Client: The target is the molybdopterin synthase sulfur carrier subunit from Pseudomonadota: MFDSPVVSVHIPQALRSFAGGQHEIMASGDTVGEVLEAVGHEYPAIRSHLMSAEGDLQAGVAVFLGPRSIREMQGLATPIELAETLSIVPIGAV

The starting minibinder is: GLRMLQAVLDPFGEGRVHVALAFEREGKEGEEQYLIMANSYEEAVELVREKFAELIEEEEDEEDREELERNRDEVVRMVEEELERRRQ

Structure prediction before any mutation:
């Protein structure tokens, strides 16, 4: 059994105060959803802005794996590869 | 054609900046979203222009192309205005 990949998570300016002012944090997970849950576990206020109670992304939030939107991939089930960057972006229909 | 819904500029420190773009295509549900990650504001302008050139090339209708050109100019202006503010 392999350890989950570690990925750099870019935190948008609007959410940085909830992550101690950090623009970037490291988290691990096999999928985008797992990584975001790991971030939310460590920073609960970010979770509430990022995810619904049901575990779906909030409207007005997009997530990119490298340059690609996960909505063009497998969404939260999108697998994480080594050395990737995951970006949280406050953009979308709201 | 594509209609731009939103453009967001997100500074990341050390001169880094992200530009996110959201579009809707007439007659289709959902958004087409793009993220541009740049190591400088000057590079961001270049990358924004490159992305819009790709989008414009895909459009056959002249009015649709002209709309994207206007969107490109608006986004470039956003990036350049932020660059100017940081120099002050």
């Amino acid at each position: 059994m392999f350890d989950s990949p570690v990925v750099s998570v870019h935190i948008p300016q609007a959410l940085r105060s909830f992550a101690g002012g950090q623009h970037e944090i490291m988290a691990s997970g096999d999928t985008v959803g797992e990584v975001l849950e790991a971030v939310g576990h460590e920073y609960p206020a970010i979770r509430s802005h990022l995810m619904s109670a049901e575990g779906d992304l909030q409207a007005g939030v997009a997530v990119f794996l490298g340059p690609r939107s996960i909505r063009e991939m497998q969404g939260l089930a999108t697998p994480i590869e080594l050395a990737e960057t995951l970006s949280i972006v406050p953009i979308g229909a709201v | 054609g594509l209609r731009m819904l939103q453009a967001v500029l997100d500074p990341f420190g050390e001169g880094r900046v992200h530009v996110a773009l959201a579009f809707e295509r007439e007659g289709k549900e959902g958004e087409e979203q793009y993220l541009i990650m740049a190591n400088s504001y000057e590079e961001a302008v270049e990358l924004v222009r490159e992305k819009f050139a790709e989008l414009i090339e895909e459009e056959e209708d002249e009015e649709d192309r002209e709309e994207l050109e206007r969107n490109r100019d608006e986004v470039v202006r956003m990036v350049e205005e932020e660059l100017e503010r940081r120099r002050q």

Consultant: Every structure and binding effect we discuss is predicted by computation rather than measured.

Client: What does the first trial, D10A+L35F on the binder, do?

Consultant: It is predicted to weaken binding greatly, leaving no reliable pose. In the parent, the best design so far, D10 rests on target P12, hydrogen-bonds to the target's Q13 backbone and forms a salt bridge with target R16. Alanine can make neither polar contact. Binder L35 lies against target F64, where a ring might crowd.

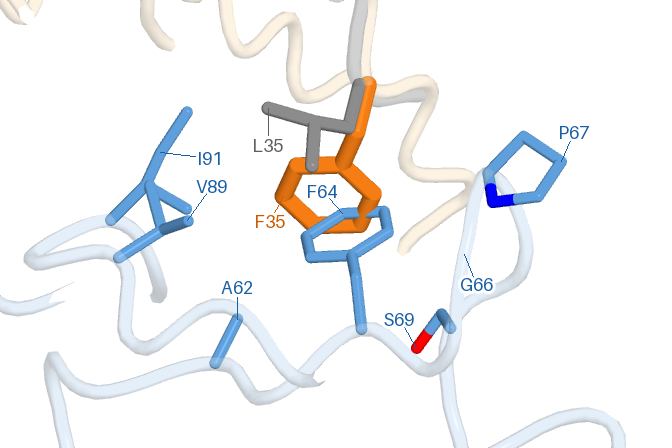
L35F is overlaid on the parent's pose near target F64 and P67, with the old side chain gray, the new orange and target residues blue. Throughout, dashed lines are the polar contacts of just the one model drawn; the text counts only contacts that most of the models share.

Client: And G30Y+Y34F+L35W?

Consultant: That ranks far lower, with no dependable pose. Binder G30 and Y34 only graze target R71 and F64, respectively, so suspicion falls on replacing the better-packed L35 with bulky tryptophan.

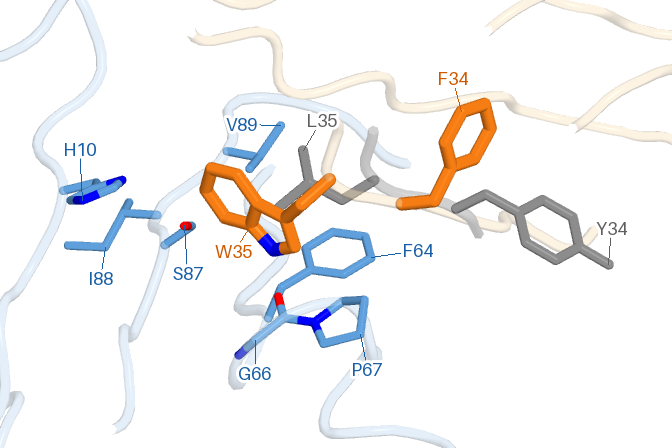
Y34F+L35W is overlaid on the parent's pose near target F64, P67 and V89.

Client: What about H18L+E31Q+L35W?

Consultant: It is predicted to bind far worse, and its placement is uncertain. Besides changing L35, it removes the histidine lying against target H10 and the charge that pairs with target R71. Any of these could matter.

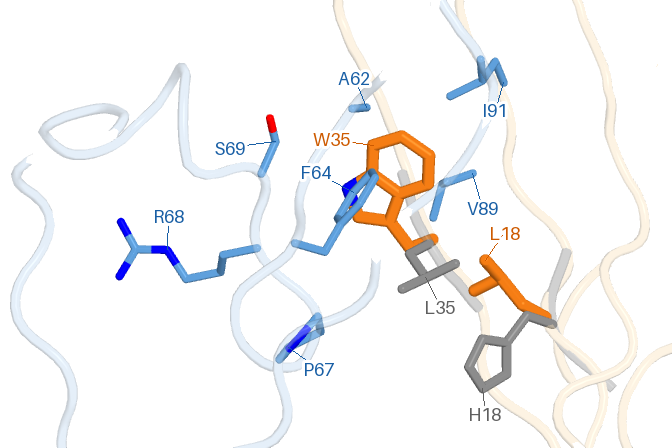
H18L+L35W is superimposed on the parent's pose beside target F64, P67 and S69.

Client: How does D10E+E31L fare?

Consultant: It ranks about level, so the parent stays. Binder E10 preserves aspartate's contacts, suggesting room for a longer acid. L31 trades the salt bridge with target R71 for packing, so that charge pair looks dispensable.

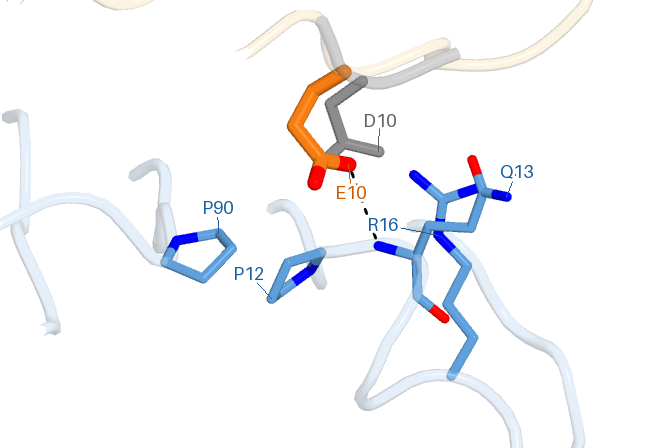
D10E appears with target P12, Q13 and R16.

Client: What happens with V8K+A20Y?

Consultant: Predicted binding is essentially unchanged, and neither is kept. Both original residues touch target I91. The lysine instead hydrogen-bonds to the target's P90 backbone, while the tyrosine spreads over target F64, V89 and I91. Binder A22 loses its contact with I91, however, so gains and losses may cancel.

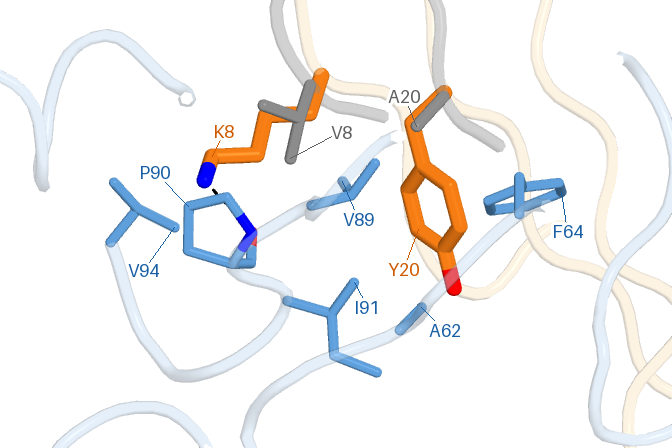
V8K+A20Y is shown with target F64, V89, P90 and I91.

Client: And D10T+R16N+A20T?

Consultant: This is predicted to destabilize the complex severely, with no clear pose. In the parent, binder R16 hydrogen-bonds to target H23 and pairs with target E24. Neutralizing it along with binder D10 removes two salt bridges, a plausible cost, though threonine beside target I91 may contribute.

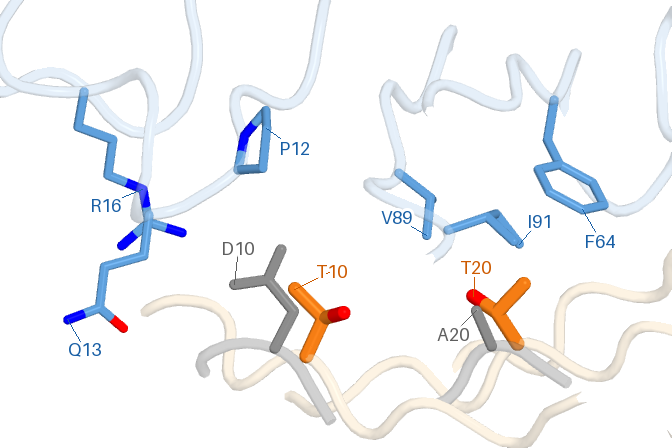
D10T+A20T appears with target P12, R16 and I91.

Client: What does D10Q+Q33L+L35Q give?

Consultant: It ranks much lower and cannot be placed reliably. Binder position 10 loses its charge, position 33 loses the amide that bonds to target S69, and position 35 turns polar beside the target's hydrophobic F64. Each could hurt.

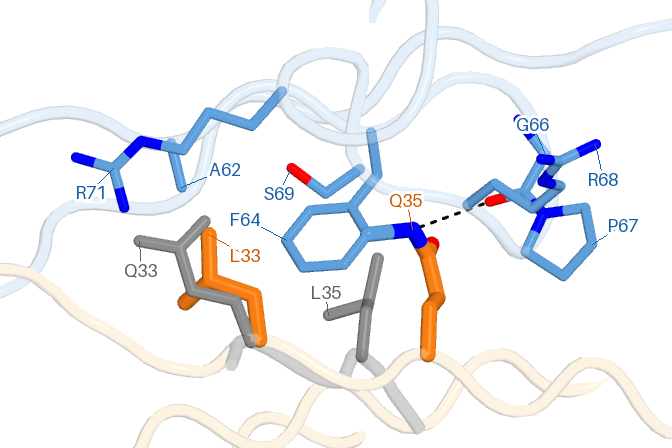
Q33L+L35Q is drawn with target F64, P67 and S69.

Client: How about A20G+L35F?

Consultant: The pair is predicted to weaken binding sharply, leaving the pose unresolved. Glycine removes the methyl touching target I91 and may loosen the binder's second strand, while phenylalanine may fit target F64 less well than leucine.

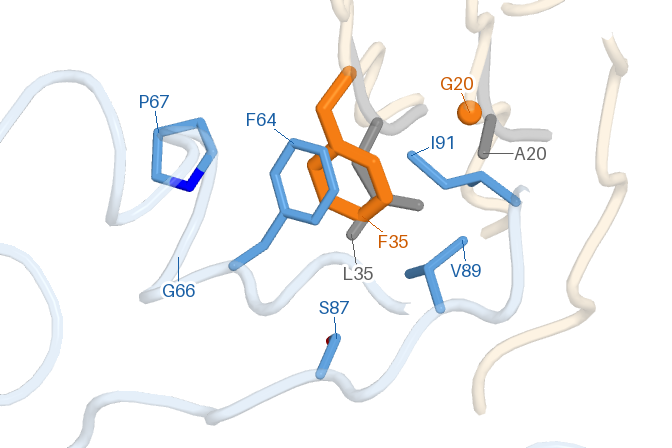
A20G+L35F is shown near target F64, V89 and I91.

Client: And L21V+Y34I?

Consultant: It ranks lower, without a trustworthy pose. Binder L21 and Y34 merely brush target I91 and F64, and beta-branched replacements usually suit strands. The contacts do not explain this result.

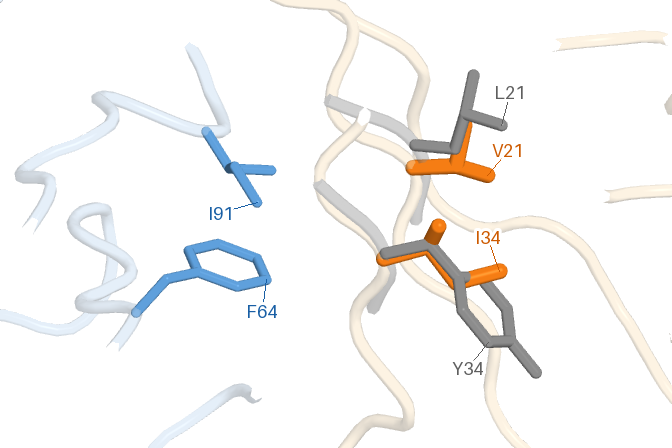
L21V+Y34I appears with target F64 and I91.

Client: What comes of F12R+L35V?

Consultant: The variant is predicted to bind much worse, and its position is unclear. Binder F12 nestles against target H10, I11 and H23, a patch that may prefer a ring to a flexible cation. Valine also shortens the reach toward target F64.

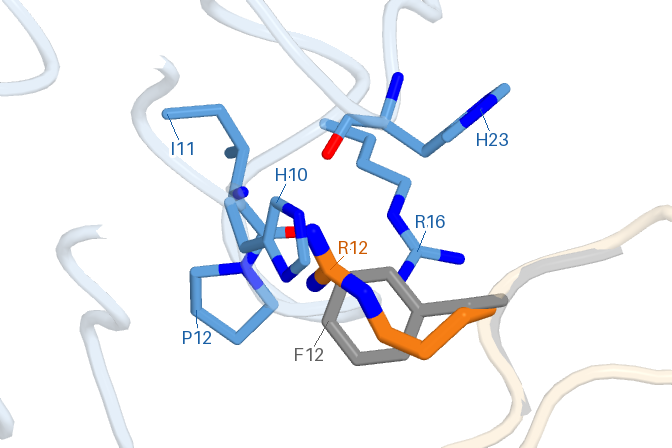
F12R is overlaid on the parent's pose beside target H10, I11 and H23.

Client: What about A20E+L35Y?

Consultant: It is predicted to destabilize the complex greatly, and no reliable arrangement emerges. An acid replaces the alanine against target I91, and a larger, more polar residue replaces the leucine against target F64. Both plausibly mismatch this nonpolar surface.

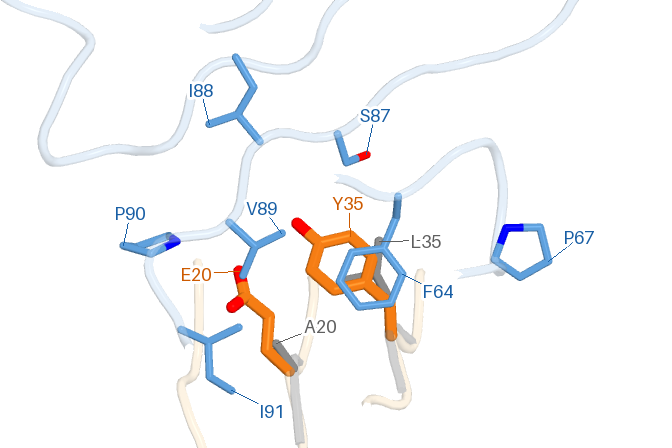
A20E+L35Y is superimposed on the parent's pose near target F64, V89 and I91.

Client: And A20W+Q33L?

Consultant: That ranks far lower, with its new contacts uncertain. Tyrosine is tolerated at binder position 20 alongside V8K, so a ring need not be harmful. Tryptophan may be too large, or leucine may suit the spot beside target S69 poorly.

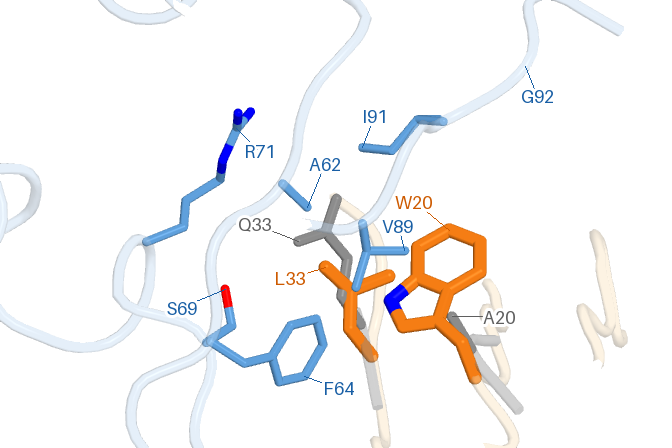
A20W+Q33L is drawn with target F64, S69 and I91.

Client: How does A22F+Q33A fare?

Consultant: It is predicted to strengthen binding and becomes the parent. Where binder A22 reaches only target I91, F22 spans the target's hydrophobic A62, F64, V89 and I91. Binder A33 gives up the bond to target S69, stays against F64 and hydrogen-bonds through its backbone to target E72. Binder V8 and A20 shift from target I91 to V89 and F64. The smaller residue may make room for the ring, but neither substitution is tested alone.

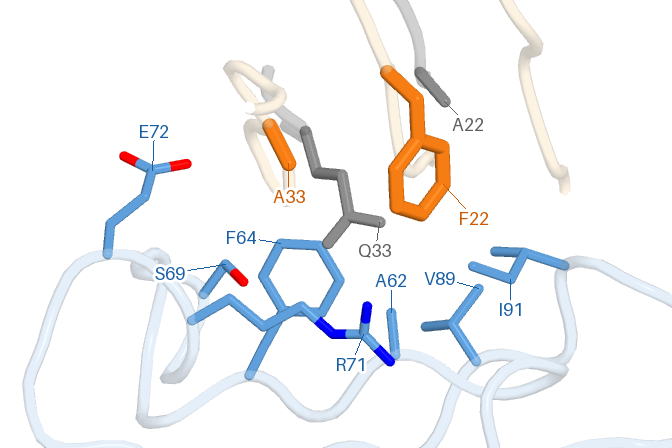
A22F+Q33A appears with target A62, F64, E72, V89 and I91.

Client: What does F12L+A33N do?

Consultant: It is predicted to bind worse than the new parent. Binder N33 keeps alanine's contacts, whereas L12 only skims target H10 and H23. Losing aromatic packing against those histidines seems the likelier cause.

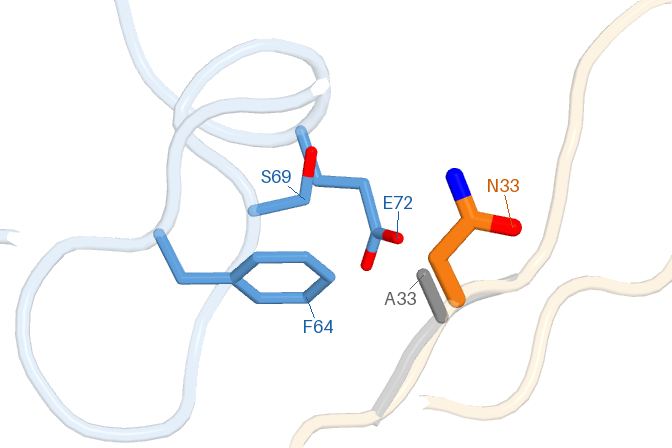
A33N is shown with target F64, S69 and E72.

Client: And P11D+F12Y+H18N?

Consultant: Together they are predicted to stabilize the complex, and all carry forward. Binder Y12 keeps the packing against target H10 and H23, adding contact with target R16 and a backbone hydrogen bond to H23. Binder N18 replaces packing against target H10 with a hydrogen bond, while binder D11 retains the backbone bond to target R16. The added polar contacts may outweigh the salt bridge that binder D10 loses here.

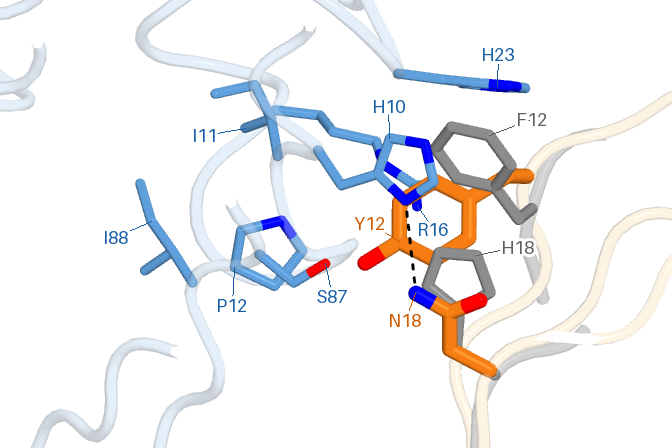
F12Y+H18N is drawn with target H10, R16 and H23.

Client: What about D10Q+R16H+Y34M?

Consultant: This trial ranks lower. Binder Q10 loses the bond to target Q13 and scarcely meets target P12, while binder H16 drops the salt bridge with target E24. The bond from binder N18 to target H10 also disappears. Position 34 remains peripheral, so the polar losses probably matter more.

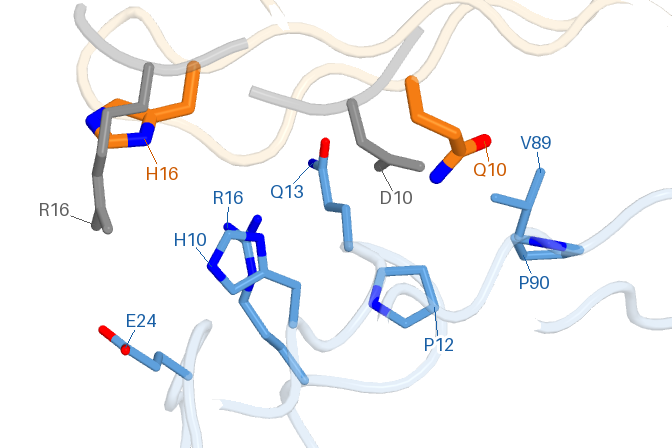
D10Q+R16H appears with target P12, Q13 and E24.

Client: How about Y12W+F22A+Y34F?

Consultant: It is predicted to weaken binding greatly. Binder W12 still lies against target H10 and H23, though without tyrosine's other contacts, and binder F34 remains marginal. A22 keeps only target I91, giving up A62, F64 and V89. Uncovering that hydrophobic patch is a likely cost, alongside hydrogen bonds lost by binder D10 and N18.

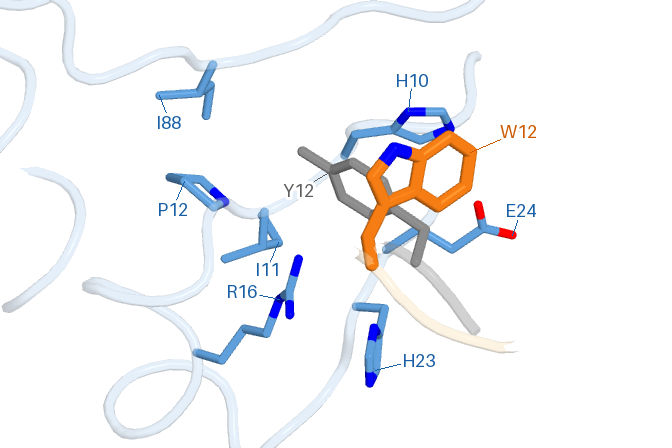
Y12W is shown with target H10, R16 and H23.

Client: And Y34G+M37L?

Consultant: This is predicted to bind better, and both are kept. On the binder's third strand, L37 retains methionine's contacts with target G66 and T85 and adds P67, perhaps because its branched side chain fits that loop more snugly. G34 hardly touches the target, like the tyrosine it replaces, but its effect cannot be separated.

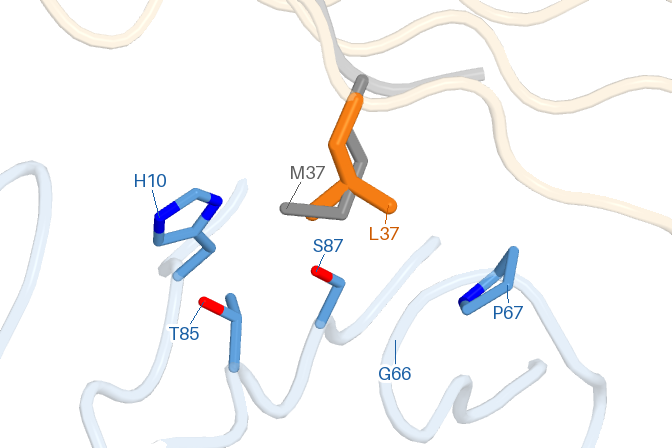
M37L appears with target G66, P67 and T85.

Client: Which design ranks highest overall?

Consultant: The one carrying P11D+F12Y+H18N+A22F+Q33A+Y34G+M37L, which ranks far above the start and has a confidently predicted interface: GLRMLQAVLDDYGEGRVNVALFFEREGKEGEEAGLILANSYEEAVELVREKFAELIEEEEDEEDREELERNRDEVVRMVEEELERRRQ

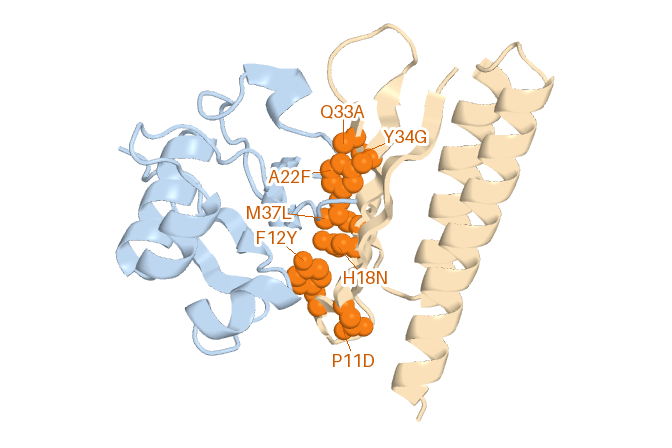
The whole final complex shows the target in pale blue and the binder in pale orange, with side chains that differ from the start as orange spheres.

Client: What does this target want from a binder?

Consultant: The predictions favor strands that cover the target's hydrophobic A62, F64, V89 and I91, using phenylalanine at binder position 22, alanines at 20 and 33, and valine at 8. Leucines at 35 and 37 extend that cover to the target's G66 and P67 loop.

On the more polar side, they favor an aromatic residue at binder position 12 against target H10 and H23, and asparagine at 18 bonding to target H10 and S87. They also favor an acid at binder position 10 for the target's Q13 backbone, and arginine at 16 opposite target E24.

They argue against shrinking binder residue 22, removing the ring at 12, neutralizing 10 and 16, or replacing L35, where every variant ranks far lower. Because substitutions always come in groups, each of these single-position preferences remains an inference.